# Substitutions in a minibinder against a Bacillales TIR domain protein

The target is a Toll/interleukin-1 receptor (TIR) domain-containing protein from Bacillales.

Target sequence: MTRVFISHKSEDAQKAYWVGQQFQRQGVSYYLDVLDDNLFGSGEILTNHLRNKLNECTHLLAIITNNTKISWWVPFEIGLATEREYPISSYVSYWDKQRLPDYLWKWPVLESDQDLNNYIMLLKRDRTTLLNEEINKSIYTAKPKNYAEAFQKRMKILTGQLR

Starting binder sequence: QRRRRERLSRLQRLYERAPPEERPFLIPVFLGIAGASDSPEVRRALEALRESGLDPDAFEALLDALAAVDPDLARFLAANSDAFRRLRQ

In silico complex, binder last:
């Protein structure tokens, strides 16, 4: 069952809530993960929380703003998601796009409402069908090895990151 | 395990090709990879590192705990302690 882990700093809660509303309108399940140093006590509690929530989700969407560029939490959650082989994407505030760290371009970068809408529509696609489509398209390029790679490749094409 | 090693290698190459000023921001990605560990000792050390504000002694404790279960990642992080120290700044 598709469920998107929406990673954001507390300062970006209004943007995260708005993104969640877009998911809700399209019937896509999501979890808003607010990481703030003052929300969690001992390290064991935080680790158990993140593991439990990541086990319940299938995709990661990181909300990136100026607030997150100086925080290690969103990149940390990206690292956790990488070990679960989730599709990873980021949604970038329009006023800070020019200062986006280069490493985030390894994954799809959503910069517009249209990009977010395309992401939501892709989430609703049958996973096996999408994987097979991307495998069949990869005549002269590396074939995606799994759904996460297929999803990310299609999203990069839709956002214009990849031709 | 082979697929995991391949993923880690690709992320390490991403790190090595990144501009030096961006490398500190990639360290938390690798800390997140460590955080996916099934080892309670690694998870506790990682949370202590977070709570301490990335204290170098806590980082060394994490590397010690990580070496027992993921020596390749532990060696990579140890070799890049300069980037970790810059993350603190």
């Amino acid at each position: 069952m598709t469920r998107v882990f929406i990673s954001h700093k507390s300062e970006d809660a209004q943007k995260a809530y708005w993104v969640g509303q877009q998911f809700q309108r399209q019937g896509v399940s999501y979890y808003l993960d607010v990481l703030d140093d003052n929300l969690f006590g001992s390290g064991e509690i935080l680790t158990n929380h993140l593991r439990n929530k990541l086990n319940e989700c299938t995709h990661l969407l990181a909300i990136i703003t100026n607030n997150t560029k100086i925080s290690w939490w969103v990149p940390f959650e990206i690292g956790l998601a990488t070990e679960r082989e989730y599709p990873i994407s980021s949604y970038v505030s329009y006023w800070d796009k020019q200062r986006l760290p280069d490493y985030l371009w390894k994954w799809p970068v959503l910069e517009s409402d249209q990009d977010l809408n395309n992401y939501i529509m892709l989430l609703k696609r049958d996973r096996t069908t999408l994987l097979n489509e991307e495998i069949n398209k990869s005549i002269y390029t590396a074939k995606p090895k799994n759904y996460a790679e297929a999803f990310q490749k299609r999203m990069k094409i839709l956002t214009g990151q990849l031709r | 395990q082979r697929r995991r090693r391949e993923r880690l290698s690709r992320l390490q190459r991403l790190y090595e090709r990144a501009p030096p000023e961006e490398r500190p921001f990639l360290i938390p990605v690798f800390l997140g990879i460590a955080g996916a560990s099934d080892s309670p000792e690694v998870r506790r050390a990682l949370e202590a590192l977070r709570e301490s504000g990335l204290d170098p002694d806590a980082f060394e404790a994490l590397l010690d705990a990580l070496a027992a279960v993921d020596p390749d990642l532990a060696r990579f992080l140890a070799a890049n302690s300069d980037a970790f120290r810059r993350l603190r700044q």

All structures and effects on binding are computed predictions, and none has been checked by experiment.

## Charged side chains of binder helices 1 and 3

Q: Binder Arg7 forms salt bridges with target Glu83 and Glu85, and binder Glu47 rests against target Leu46. How does R7A/E47R compare with its parent, the starting design?

A: The calculation strongly disfavors it and finds no reliable bound arrangement. Losing the salt bridges may contribute, but this mutant cannot separate the substitutions.

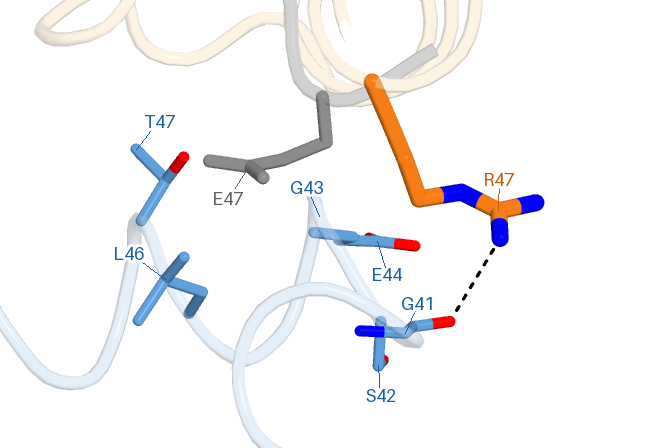
E47R near target Glu44, Leu46 and Thr47, with the old side chain gray, the new one orange and target residues blue. Here and below, any dashes link polar atoms that lie close in one sampled model; a bond that most other predictions lack is treated as absent in the text.

Q: Binder Arg4 lies against target Glu83 and pairs with its charge. What happens when it changes along with Glu47, in R4S/E47R?

A: This mutant is also heavily disfavored, and its placement is uncertain. Suspicion falls on the shared E47R, although each mutant also removes an arginine facing an acidic patch.

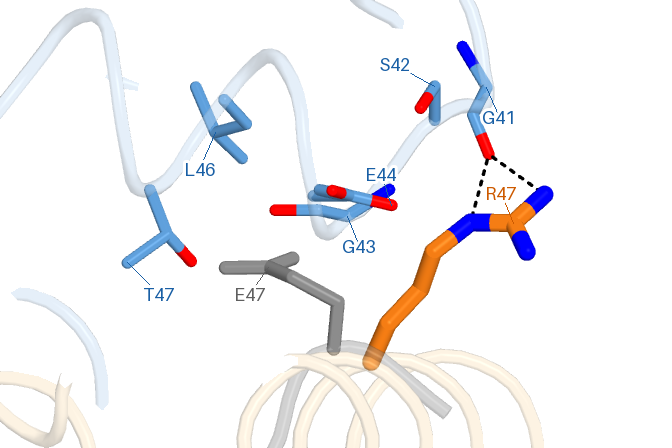
E47R beside target Gly43, Glu44, Leu46 and Thr47.

Q: Binder Arg50 makes a salt bridge with target Asp37 and touches target Leu46, Trp72 and Trp73. How does R4Y/R50M fare, replacing both it and Arg4, the partner of target Glu83?

A: It is disfavored, so the starting design remains the parent. Tyr4 still touches Glu83, and Met50 meets target Phe40, Trp72, Trp73 and Phe76. Neither can form a salt bridge, and the new packing probably fails to repay that loss.

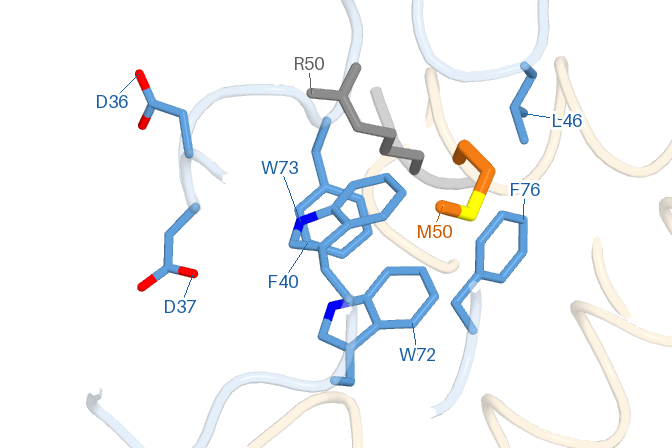
R50M among target Asp37, Phe40, Trp72, Trp73 and Phe76.

## Binder helices 2 and 3, facing target Pro75 and Thr47

Q: Binder Val29, in helix 2, touches target Pro75. What does V29M do?

A: The calculation favors it, and it becomes the parent. Met29 keeps Pro75 and also reaches target Ile78, while several contacts shift elsewhere. A longer, flexible nonpolar side chain likely fills space that valine leaves empty.

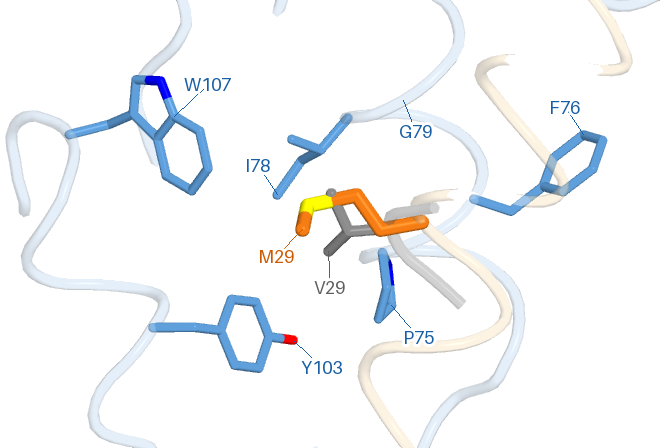
V29M with target Pro75, Ile78, Tyr103 and Trp107.

Q: In this parent, binder Glu47 lies against target Glu44 and Thr47, hydrogen bonding to the threonine's side chain and backbone. What is the effect of E47R alone?

A: It is strongly disfavored. Arg47 touches only target Gly43, and binder Arg50 leaves target Leu46. Arginine cannot accept hydrogen bonds as a carboxylate does, which plausibly explains this result and part of the earlier E47R results.

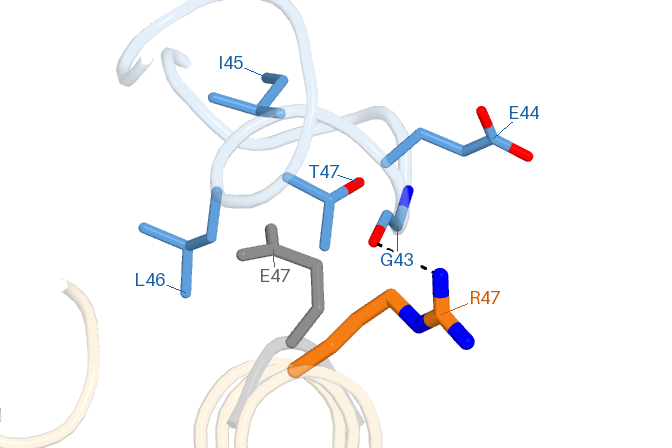
E47R against the target stretch from Gly43 to Thr47.

Q: Binder Leu31 contacts target Phe76, binder Ala36 contacts target Glu83, and binder Arg3 has no consistent partner. What follows from R3L/L31V/A36E?

A: The mutant is sharply disfavored, with no dependable model of the complex. Glu36 would put a negative charge beside Glu83, and Val31 would shorten the reach toward Phe76. Either could matter, but no substitution is isolated.

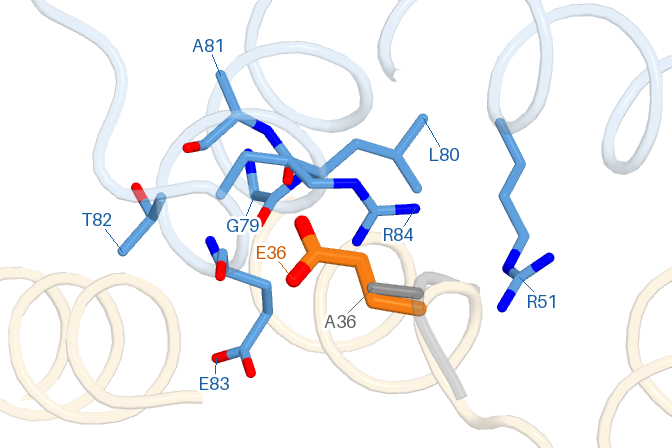
A36E, laid onto the parent's pose, near target Arg51, Leu80 and Glu83.

Q: Binder Glu6 pairs with target Lys145, binder Phe25 touches target Ile70, and binder Leu46 touches target Thr47 and Phe76. How is E6Y/F25V/L46W judged?

A: It is disfavored by a wide margin. Tyr6 meets Lys145 without a salt bridge, and Val25 only grazes target Ser71, Pro75 and Tyr103. Trp46 keeps leucine's partners, but binder Leu31 loses Phe76. Lost charge pairing, thinner packing and crowding by tryptophan are all possible causes.

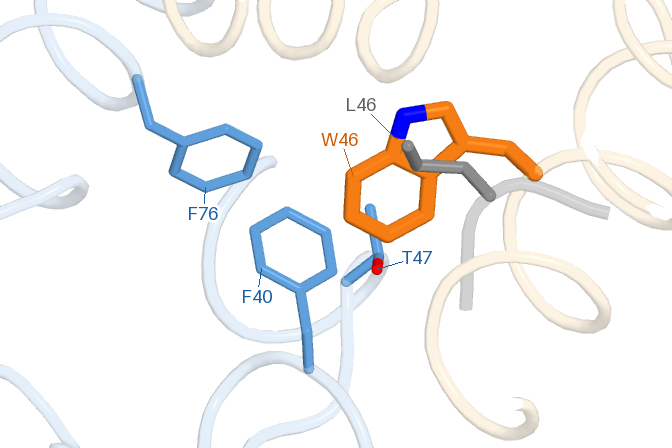
L46W beside target Phe40, Thr47 and Phe76.

Q: Binder Glu21 has no lasting target contact, whereas binder Glu47 hydrogen bonds to target Thr47. What comes of E21S/E47R?

A: The calculation strongly disfavors it, leaving V29M as the parent. Ser21 finds no partner either, and Arg47 merely brushes target Gly43. The penalty already seen for E47R alone seems sufficient to explain this.

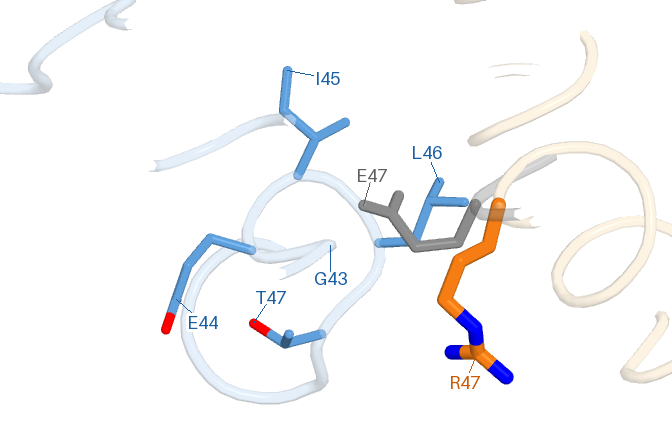
E47R with target Gly43, Glu44 and Thr47.

## Around target Phe76 and Glu83

Q: Binder Arg4 forms a salt bridge with target Glu83, and binder Pro28 sits against target Trp72. How does R4H/P28M compare with the parent?

A: It is favored, and both substitutions are carried forward with V29M. His4 hydrogen bonds to Glu83, Met28 spans target Trp72 and Phe76, and binder Arg3 gains a salt bridge with target Glu85. Methionine packs well against aromatic rings and usually suits a helix better than proline, so it may supply the gain, though His4 could share the credit.

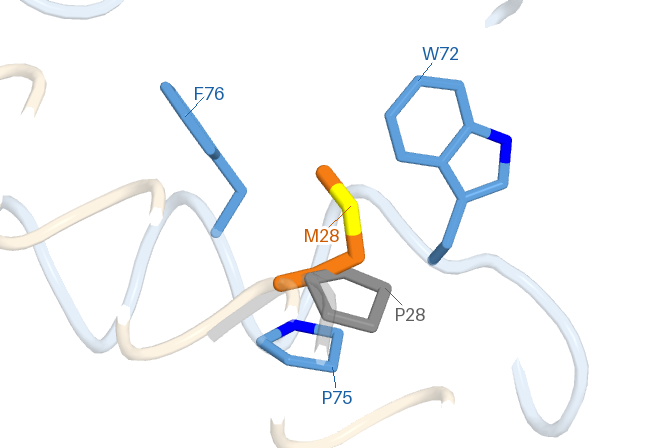
P28M near target Trp72, Pro75 and Phe76.

Q: Binder Leu26 lies against target Tyr103, and binder Leu31 against target Phe76. What does L26Y/L31R bring?

A: This pair is heavily disfavored. Tyr26 makes only glancing contact with target Tyr103 and Lys106, Arg31 still touches Phe76, and binder Arg10 loses its salt bridge with target Glu149. Leucine probably suits these aromatic partners better than a bulkier ring or a charged group.

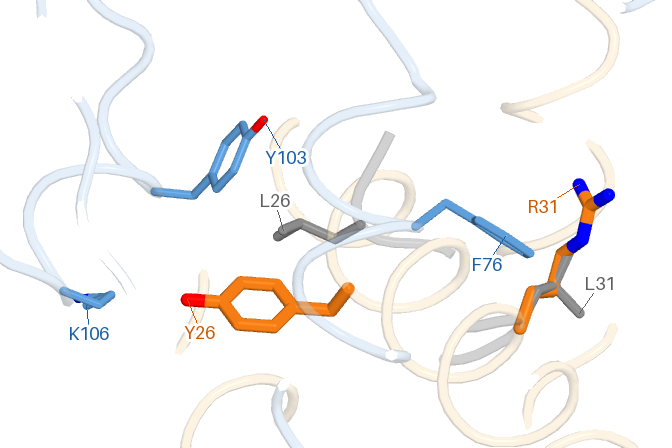
L26Y/L31R with target Phe76, Tyr103 and Lys106.

Q: Binder Arg7 pairs with target Glu83 and Glu85 and hydrogen bonds to the target Thr82 backbone. Binder Arg10 pairs with target Glu149 near Lys145, and binder Leu31 touches target Phe76. What about R7D/R10L/L31R?

A: It is strongly disfavored and cannot be placed on the target with confidence. Asp7 would face acidic residues, making repulsion likely. However, the Arg10 salt bridge also goes, and L31R appeared in the preceding disfavored mutant.

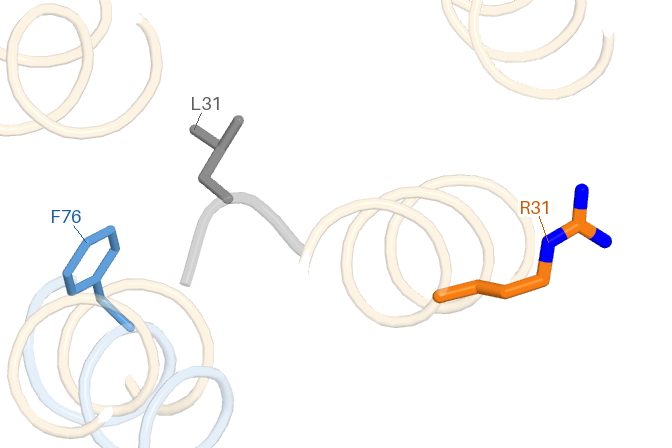
L31R, superimposed on the parent's pose, beside target Phe76.

Q: Binder Phe25 touches target Ile70 and Trp72. Target Arg51 hydrogen bonds to the backbone of binder Gly35 and lies against binder Arg43. How does F25H/G35A/R43Q fare?

A: Favored by the calculation, it becomes the parent. His25 keeps phenylalanine's partners, Ala35 retains the backbone bond and adds contact with target Phe76, and Gln43 still touches Arg51. Relief of arginine-arginine repulsion and the added methyl group may both help, even though binder Leu46 and Glu47 lose contacts.

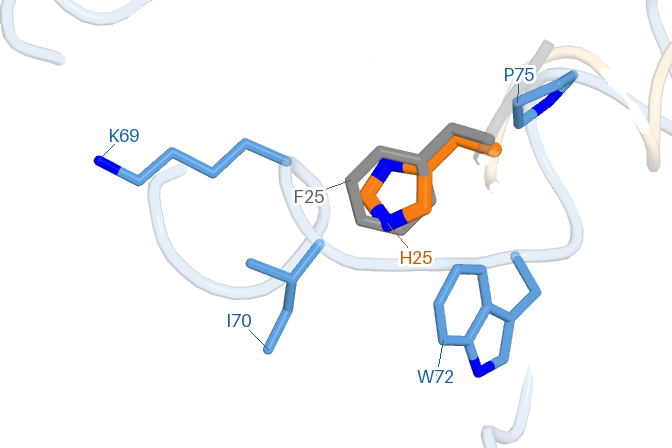
F25H among target Lys69, Ile70, Trp72 and Pro75.

Q: Binder Gly32 lightly touches target Phe76, Gly79 and Leu80, binder Ala36 rests on target Glu83, and binder Glu51 skims target Gly41. What is predicted for G32L/A36Y/E51S?

A: It is sharply disfavored, and no trustworthy complex emerges. Binder helix 2 appears to run close to the target helix here, so larger side chains at 32 and 36 could force them apart.

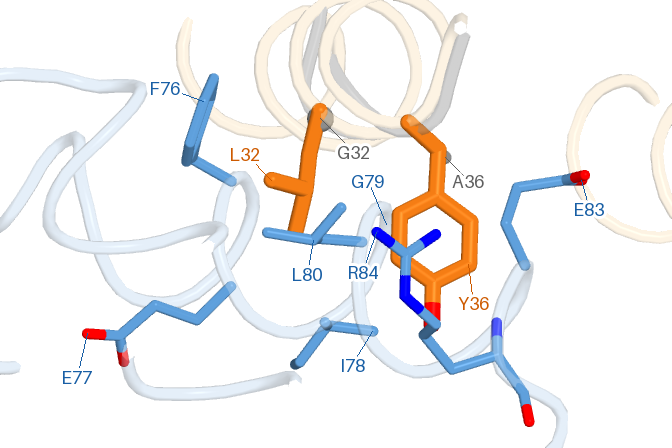
G32L/A36Y, overlaid on the parent's pose, near target Phe76, Gly79, Leu80 and Glu83.

## Target Arg51 and the loop around Phe40

Q: The backbone of binder Ser37 hydrogen bonds to target Arg51. Binder Arg50 now bonds to the target Leu39 backbone and touches target Phe40 and Leu46. What does S37L/R50P change?

A: The calculation rates it about level with the parent, which is retained. Leu37 only grazes target Glu83. Pro50 meets target Gly43 and Leu46 and makes a backbone-to-backbone hydrogen bond with target Gly41. New contacts may offset the lost ones, despite proline's usual cost in a helix.

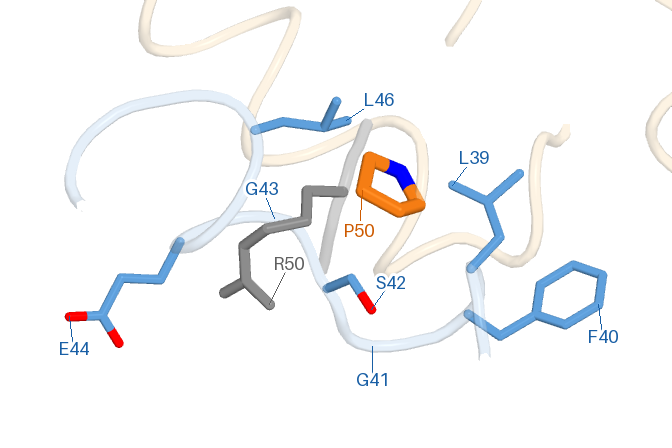
R50P beside target Leu39, Phe40, Gly41, Gly43 and Leu46.

## The middle of binder helix 2 and neighboring helix 1

Q: Binder Arg3 pairs with target Glu85, binder Arg10 sits near target Lys106, and binder Gly32 skims target Phe76, Gly79 and Leu80. How does R3N/R10Q/G32Q compare?

A: It is disfavored by a wide margin. Asn3 and Gln10 scarcely reach Glu85 and Lys106, respectively. Gln32 presses against Phe76 and Leu80, but binder His4 and Arg7 lose packing with target Glu83, and binder Met29 loses target Tyr103. Bulk at 32 may shift the interface, and the missing Arg3 salt bridge may add to the cost.

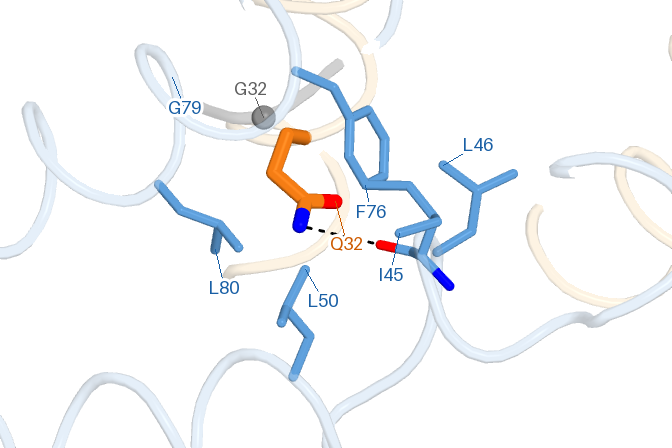
G32Q with target Phe76, Gly79 and Leu80.

Q: Binder Met29 now contacts target Pro75, Ile78, Tyr103 and Trp107. What does M29Q do?

A: The calculation strongly disfavors it. Gln29 keeps only Pro75, and helix 1 loses contacts with target Tyr103, Trp107 and Lys145. Glutamine is nearly as long as methionine but polar, while valine is nonpolar but short, so this pocket appears to need both reach and hydrophobicity.

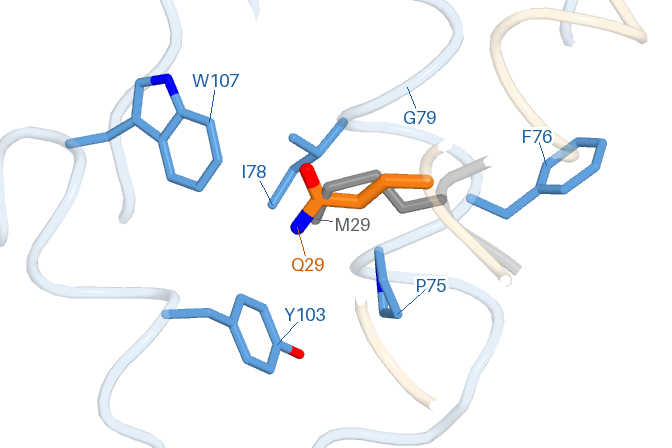
M29Q among target Pro75, Ile78, Tyr103 and Trp107.

## The interface as a whole

The best design carries R4H/F25H/P28M/V29M/G35A/R43Q. The calculation strongly favors it over the start and models its interface with confidence.

Final binder sequence: QRRHRERLSRLQRLYERAPPEERPHLIMMFLGIAAASDSPEVQRALEALRESGLDPDAFEALLDALAAVDPDLARFLAANSDAFRRLRQ

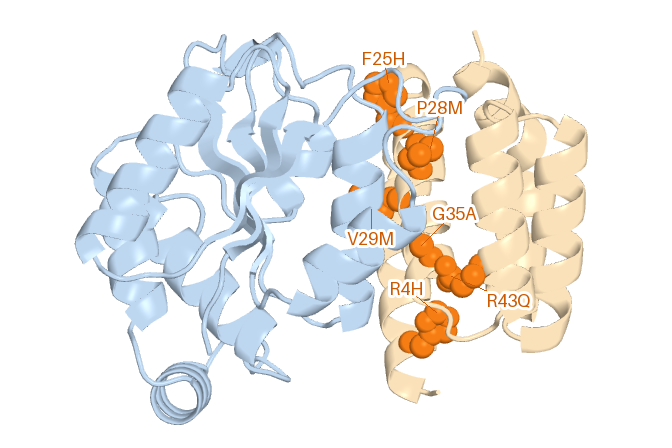
The final complex, with the target pale blue, the binder pale orange and side chains that differ from the start as orange spheres.

The predictions favor a nonpolar face on binder helix 2. The clearest evidence is for Met29, which fills the pocket of target Pro75, Ile78, Tyr103 and Trp107. Binder Met28 covers target Phe40, Trp72, Trp73 and Phe76, with binder leucines 11, 14, 26 and 31 extending the packing against aromatic rings. Small residues seem preferred at binder positions 32, 35 and 36, although that evidence comes from combined substitutions.

Around this core, the favored design matches the target's charges. Binder Arg3, His4 and Arg7 engage the patch of target Glu83 and Glu85, binder Glu6 pairs with target Lys145, and binder Asp38 and neutral Gln43 meet target Arg51.

The predictions argue most directly against glutamine at binder position 29 and arginine at 47, even though Glu47 has no steady contact in the final model. More tentatively, they favor avoiding bulk at 32 and 36, charge at 31, and the loss of arginine at 7.